# Tuning an antibody against a Vibrio pyridoxamine 5-phosphate oxidase

The target is pyridoxamine 5-phosphate oxidase from Vibrio, possibly just one domain of it: MSINLSTLPANEKNKIELDKQASFLVWKLREAKAVPDEIDQQAAKIVDDAEKASFLESVDKYKRVMGVA

The starting binder is an antibody Fv: VH: EVQLVESGGGLVQPGGSLRLSCAASGLTFDGHFVRWVRQAPGKGLEWVSLIQFEGFIQYADSVKGRFIISRHNSKNILYLQMNSLRAEDTAVYFCARDIFAGIIDVWGQGTAVTVSA VL: DIQLTQSPSFLSASVGDRVTITCRASQGIDNDLAWYQQKPGRAPKLLIYAASTLQSGVPSRFSGSGSGTVFTLTISSLQPEDFATYYCQQDYALRITFGQGTKLEIK

The predicted pose of the binder on its target:
Amino acid sequence: MSINLSTLPANEKNKIELDKQASFLVWKLREAKAVPDEIDQQAAKIVDDAEKASFLESVDKYKRVMGVA
Amino acid sequence: EVQLVESGGGLVQPGGSLRLSCAASGLTFDGHFVRWVRQAPGKGLEWVSLIQFEGFIQYADSVKGRFIISRHNSKNILYLQMNSLRAEDTAVYFCARDIFAGIIDVWGQGTAVTVSA
Amino acid sequence: DIQLTQSPSFLSASVGDRVTITCRASQGIDNDLAWYQQKPGRAPKLLIYAASTLQSGVPSRFSGSGSGTVFTLTISSLQPEDFATYYCQQDYALRITFGQGTKLEIK
Repeated sequence: MSINLSTLPANEKNKIELDKQASFLVWKLREAKAVPDEIDQQAAKIVDDAEKASFLESVDKYKRVMGVA
Repeated sequence: EVQLVESGGGLVQPGGSLRLSCAASGLTFDGHFVRWVRQAPGKGLEWVSLIQFEGFIQYADSVKGRFIISRHNSKNILYLQMNSLRAEDTAVYFCARDIFAGIIDVWGQGTAVTVSA
Repeated sequence: DIQLTQSPSFLSASVGDRVTITCRASQGIDNDLAWYQQKPGRAPKLLIYAASTLQSGVPSRFSGSGSGTVFTLTISSLQPEDFATYYCQQDYALRITFGQGTKLEIK
């Protein structure tokens, strides 16, 4: 059966969205369309500690796989 | 309901070309990695290519320089242009969306490509 | 690329059996491993990701464990609909790779 993102639990939906935000930000860093300060700026907007940790984990993964320092 | 539908498979001679299409319904490709994965008859799964953003594309070494992944101007259609086809390219080709840069949550039903004299 | 080797390649079992399939990675991949089920003529279906997280809608008789280089998929009580080929897949790298598959057949 197919998966509909609108039917996932809210915490899992938030992590998926944060992962997409992380991948886009790291891609911008790779393309020199953003500066490293933007990682901390975006993390600071995340109130929930678990979600902030998830976002930062995603950023670290995408830096590794996209070759960004 | 989320669906991916591949088309464009068929029989082609070695050295020939085919273009595969993948149409999405009930989902957008927005911000996700989208992949082509193939499976030769009686064999396992092999990743072929990925695309996420205009400039973020990767290919398996076995197809690099021969296959071109792209998006049509419509944002819910994905293409795989296959050139200089070889017998070892014979497979069912699946379109796949991933949600965490490698976790594939949606697969299409596949389109068969046969490369034979 | 990261190689994944599954064992066994072929498994014969009866309804109600507990079965275990092993996936070994050629390097450490943390918990970045997924399991898929594929029936003949069908697309693969995601069962487990992040080594042990069950995908929504997958029966609880399926479970995954492991980290680093060795991972297992377990079916606690085999059902008739579980006869299929199972693949592990690493997502540690964007260049994802799959195990060679384990065909599970009815005894």

The site is helical, spanning target residues E12 to R30 and S54 to M66, and mixes charged side chains with hydrophobic ones such as I16, F24, W27 and Y62. Numbering runs sequentially along each chain, not by an antibody scheme.

All structures and binding outcomes here are computed, not measured. Each round mutates the working design, the best so far, and is compared with it.

## Round 1: Light-chain D30R and Q55H

D30 sits in CDR-L1 and Q55 in CDR-L2. The starting antibody cannot be placed reliably on the target, so neither has known contacts. Is the mutant predicted to be a stronger binder, a weaker one, or unchanged?

Result: A stronger predicted binder, and the new working design.

The antibody now settles into a pose, but the contacts don't explain why. Light-chain R30 lies near a like charge, target R64, and H55 has no lasting partner.

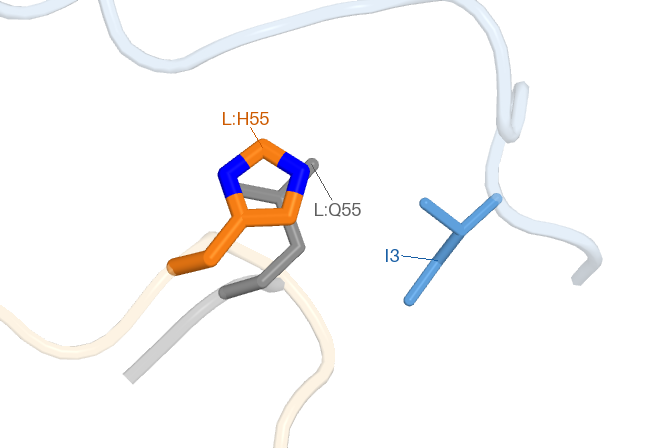
Light-chain Q55H beside target I3, with the old side chain in gray, the new one in orange and the target in blue. Only one of the repeated predictions is pictured each time, with dashes for its possible hydrogen bonds; only those that persist from model to model count as bonds in the text.

## Round 2: Heavy-chain G31S and F33W

In CDR-H1, G31 grazes target K20, while F33 rests against target Y62 and M66. What do these mutations do to predicted binding?

Result: They weaken it sharply.

The model no longer finds a reliable pose. Tryptophan may be too bulky here, or position 31 may need glycine's flexibility.

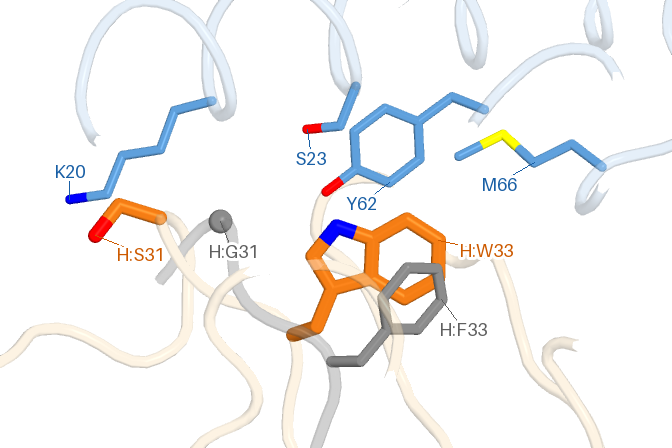
Heavy-chain F33W and G31S with target K20, S23, Y62 and M66.

## Round 3: Heavy-chain F53V and light-chain R30K

F53, in CDR-H2, lies against target F24 and W27, and light-chain R30 is near target R64. Does the pair leave predicted affinity intact?

Result: No, predicted affinity drops.

Valine reaches W27 but not F24, while lysine keeps the like-charge pairing. The lost aromatic contact is the likelier cause.

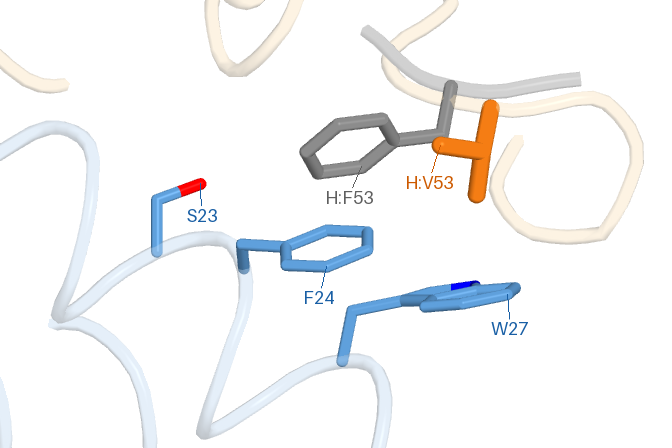
Heavy-chain F53V with target S23, F24 and W27.

## Round 4: Heavy-chain F100Y and light-chain D32E

F100, in CDR-H3, leans on target I16 and D19. D32, in CDR-L1, forms a salt bridge with target R64. Which bin does the prediction fall into: stronger, weaker or no change?

Result: Stronger. Both mutations enter the working design.

Tyrosine keeps the same neighbors, and heavy-chain F53 picks up target S23. Glutamate, one carbon longer than aspartate, now lies along target K61 and pairs with both K61 and R64. That extra reach plausibly explains the gain, though it isn't tested alone.

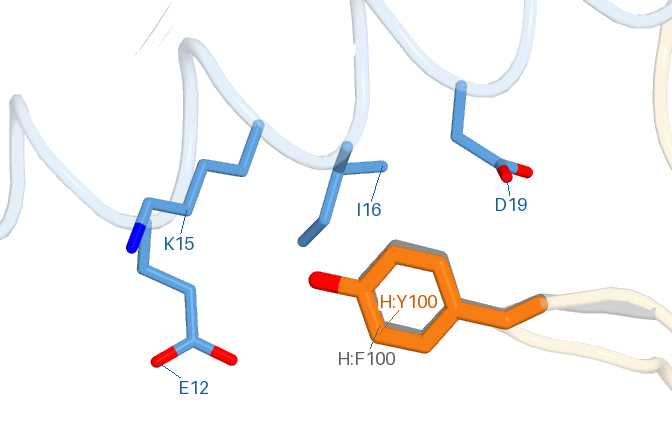
Heavy-chain F100Y with target E12, K15, I16 and D19.

## Round 5: Heavy-chain H32Y and A101V

H32, in CDR-H1, touches target K20. A101, in CDR-H3, nestles against target Y62 and makes backbone hydrogen bonds to K61 and Y62. How does modelled binding respond?

Result: It weakens.

Y32 still touches K20. V101 adds side-chain contact with K61 but loses the hydrogen bond to Y62. Heavy-chain I99 and Y100 gain hydrogen bonds to target K20 and E12, respectively, yet these don't compensate. Branched valine may hold the loop's backbone away from the helix.

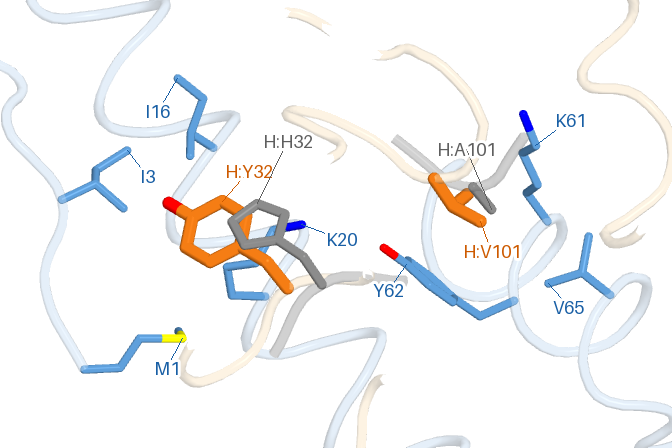
Heavy-chain A101V and H32Y with target residues including K20, K61, Y62 and V65.

## Round 6: Heavy-chain H32Y and G55S

H32 contacts target K20, while G55, in CDR-H2, has no regular partner. Does predicted affinity survive these changes?

Result: Yes, it stays about level, and the working design is kept.

Y32 holds on to K20. S55 hydrogen-bonds to target W27 and heavy-chain I99's backbone to K20, but heavy-chain F53 loses target S23. H32Y looks tolerable, which points to valine as the problem in round 5.

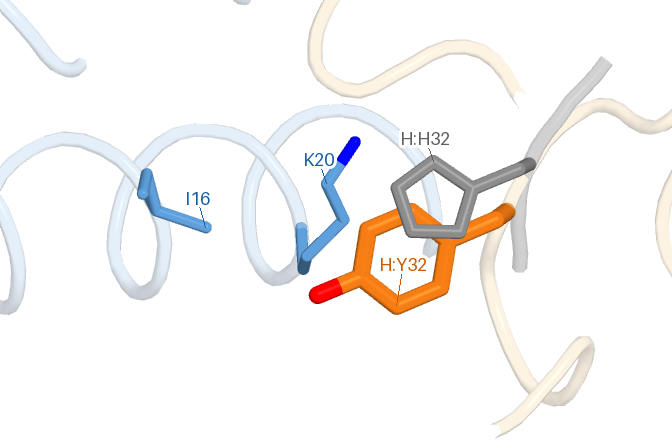
Heavy-chain H32Y with target I16 and K20.

## Round 7: Heavy-chain Y100F and light-chain Y49K

Y100 rests on target I16 and D19. Y49, a framework residue, only brushes target E12. Stronger, weaker or unchanged: what is the prediction?

Result: Stronger. This becomes the working design.

K49 forms a salt bridge with E12, and the pose shifts. F100 adds contact with target K15 and backbone hydrogen bonds to D19 and K61. Heavy-chain G31 and Q52 gain hydrogen bonds to target S23, although heavy-chain F53 loses that residue and light-chain E32 keeps only its salt bridges. The new charge pair is an appealing explanation, but the restored phenylalanine may contribute too.

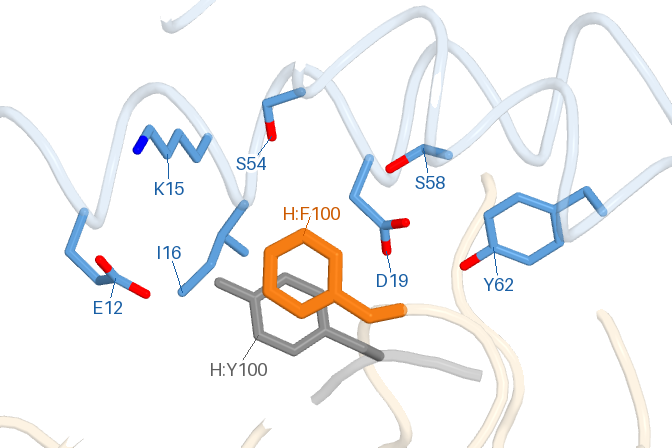
Heavy-chain Y100F with target residues including E12, K15, I16 and D19.

## Round 8: Heavy-chain G31R and F100P

G31 makes a backbone hydrogen bond to target S23, and F100 covers target K15, I16 and D19. What happens to computed binding?

Result: It weakens greatly.

R31 contacts target K20 and F24 instead, and P100 scarcely reaches D19 and Y62. The pose moves, and heavy-chain Q52 loses target W27 and the S23 backbone. Proline offers neither an aromatic ring nor a backbone NH, which probably hurts, though arginine may share the blame.

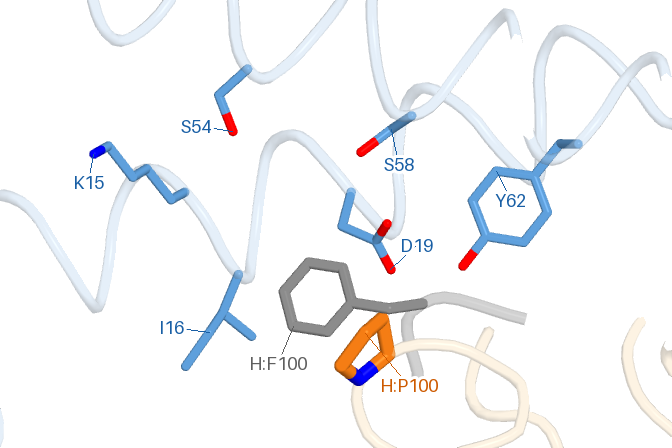
Heavy-chain F100P with target residues including K15, I16, D19 and Y62.

## Round 9: Heavy-chain F100S and light-chain L94E

F100 sits on target K15, I16 and D19, and L94, in CDR-L3, meets target V65. Is predicted affinity preserved?

Result: No, it falls a long way.

S100 only skims D19 and Y62, and E94 hardly meets V65. The pose shifts, and light-chain K49 loses its salt bridge. Swapping two hydrophobic residues for polar ones likely strips away packing at both spots.

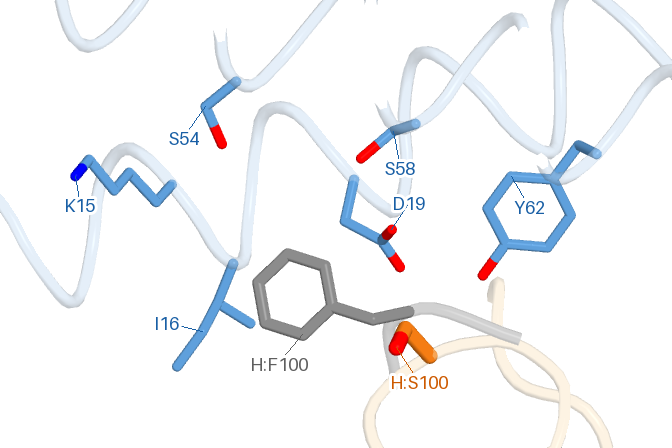
Heavy-chain F100S with target residues including K15, I16, D19 and Y62.

## Round 10: Heavy-chain F56L and A101S

F56, in CDR-H2, lies against target R30 and M66. A101 fits against target K61 and Y62. Would you sort the prediction as stronger, weaker or no change?

Result: Much weaker.

L56 retains only M66. S101 keeps its backbone hydrogen bonds but loses side-chain contact with K61, and heavy-chain G31 and Q52 each lose a bond to target S23. Leucine may miss the ring's stacking against arginine, and a hydroxyl may suit position 101 poorly.

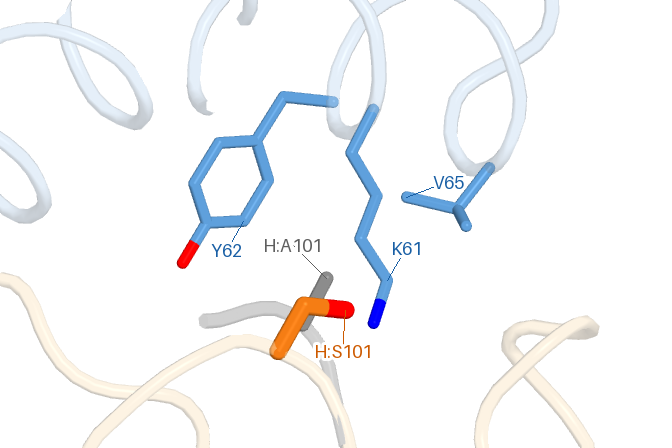
Heavy-chain A101S with target K61, Y62 and V65.

## Round 11: Heavy-chain A101Y and light-chain E32Y

A101 contacts target K61 and Y62, while E32 pairs with target K61 and R64. What do two tyrosines do to predicted binding?

Result: They weaken it severely.

Y101 reaches target V65 as well. Light-chain Y32 touches K61 and hydrogen-bonds to target E57, but both salt bridges are gone. The pose shifts, and light-chain R30 pairs with target D60, while heavy-chain G31 and Q52 each lose a bond to S23. The missing negative charge and crowding at 101 are both plausible causes.

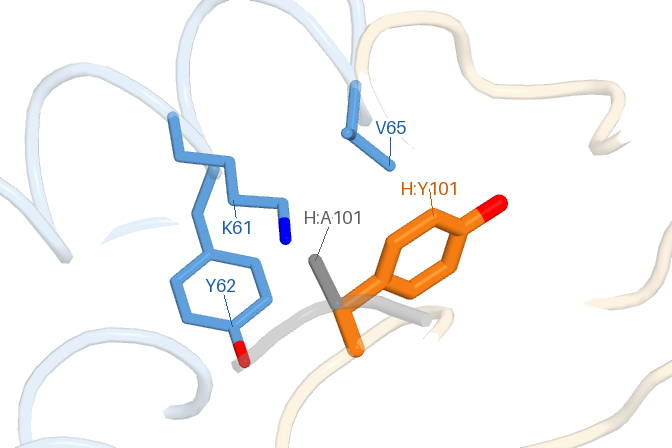
Heavy-chain A101Y with target K61, Y62 and V65.

## Round 12: Heavy-chain H32Y and Q52F

H32 touches target K20. Q52, in CDR-H2, lies against target W27 and hydrogen-bonds to the side chain and backbone of S23. Does modelled affinity stay intact?

Result: Yes, it is about the same, so the working design stands.

Y32 again keeps K20. F52 gives up the hydrogen bonds but presses against S23, W27 and M66, apparently an even trade.

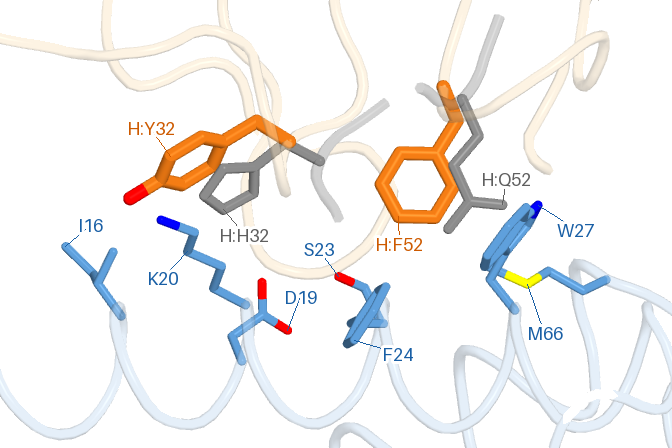
Heavy-chain Q52F and H32Y with target residues including K20, S23, W27 and M66.

## Round 13: Heavy-chain H32Y and F100I

H32 sits by target K20, and F100 spans target K15, I16 and D19. Is the predicted binder stronger, weaker or unchanged?

Result: Far weaker.

Y32 keeps its contact, but I100 holds only D19 and loses its backbone hydrogen bonds. The pose moves, loosening the heavy chain's hold on target S23 and W27. Since H32Y appears in two neutral rounds, isoleucine is the likely cause. Hydrophobicity alone seems insufficient at 100.

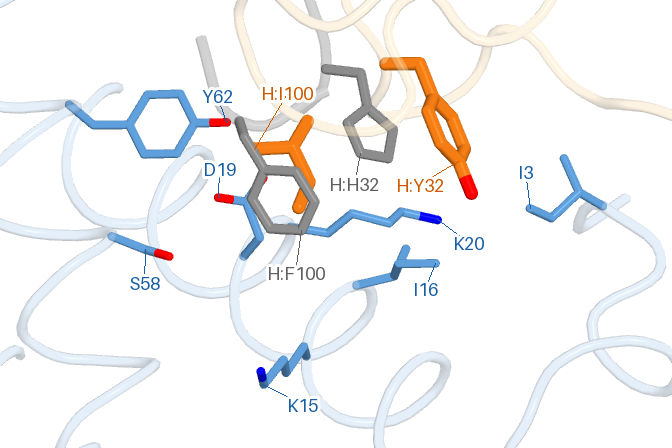
Heavy-chain F100I and H32Y with target residues including K15, I16, D19 and K20.

## Round 14: Heavy-chain I99A and F100Y

These CDR-H3 neighbors share target I16, and F100 also contacts K15 and D19. What is the expected effect on binding?

Result: A large predicted loss.

A99 makes only glancing contact with I16 and D19. Y100 keeps the ring contacts and hydrogen-bonds to target E12, but loses its backbone bonds, and contacts with target S23 and W27 slip. Tyrosine was part of round 4's gain, so suspicion falls on shortening I99, although tyrosine may fit the newer pose less well.

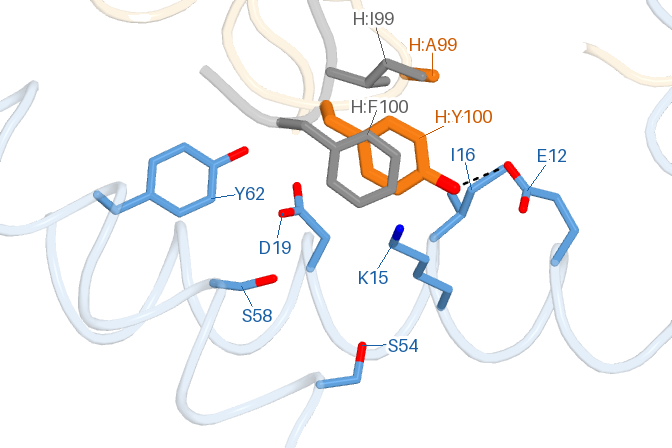
Heavy-chain F100Y and I99A with target residues including E12, K15, I16 and D19.

## Round 15: Heavy-chain D105E and light-chain K49D

D105, in CDR-H3, just grazes target I16, and K49 pairs with target E12. Does predicted affinity hold?

Result: No, it drops steeply.

E105 touches target I3, while D49 finds no stable partner. Heavy-chain F100 loses its backbone bond to target D19, and heavy-chain Q52 loses W27 and the S23 backbone. Reversing the charge that faced E12 is the probable cause.

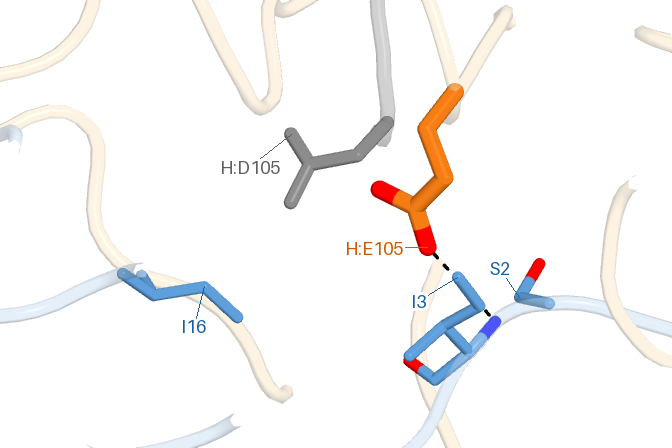
Heavy-chain D105E with target S2, I3 and I16.

## The final design

The best design is the one from round 7: VH: EVQLVESGGGLVQPGGSLRLSCAASGLTFDGHFVRWVRQAPGKGLEWVSLIQFEGFIQYADSVKGRFIISRHNSKNILYLQMNSLRAEDTAVYFCARDIFAGIIDVWGQGTAVTVSA VL: DIQLTQSPSFLSASVGDRVTITCRASQGIRNELAWYQQKPGRAPKLLIKAASTLHSGVPSRFSGSGSGTVFTLTISSLQPEDFATYYCQQDYALRITFGQGTKLEIK

It carries light-chain D30R, D32E, Y49K and Q55H, with the heavy chain back at its starting sequence. Its interface is confidently modelled, and it is predicted to bind far better than the start.

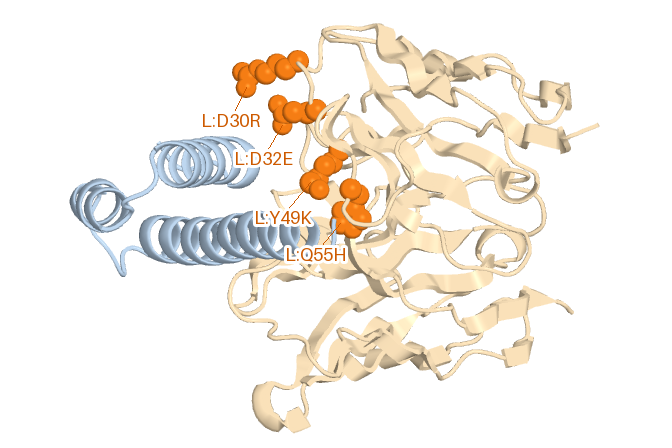
The final complex, with the target in pale blue, the binder in pale orange and side chains that differ from the start as orange spheres.

## What this target wants

Mutations came in pairs, so these preferences are inferences. In CDR-H3, the predictions favor isoleucine at 99 against target I16, an aromatic ring at 100 over K15, I16 and D19, and a small alanine at 101, whose backbone bonds to K61 and Y62.

Elsewhere in the heavy chain, they favor glycine at 31 beside target S23, and phenylalanines at 33, 53 and 56 for the surface around F24, W27, R30, Y62 and M66. There is latitude at 32 (histidine or tyrosine), 52 (glutamine or phenylalanine) and 55 (glycine or serine).

In the light chain, they favor complementary charges: lysine at 49 for target E12, and glutamate at 32 for K61 and R64. Light-chain D91 also pairs with K61, Y92 lies against R64, and L94 covers V65.

The predictions argue against a non-aromatic residue at heavy-chain 100, anything larger than alanine at 101, shrinking the hydrophobic contacts, and removing either of the light-chain charges at 32 and 49.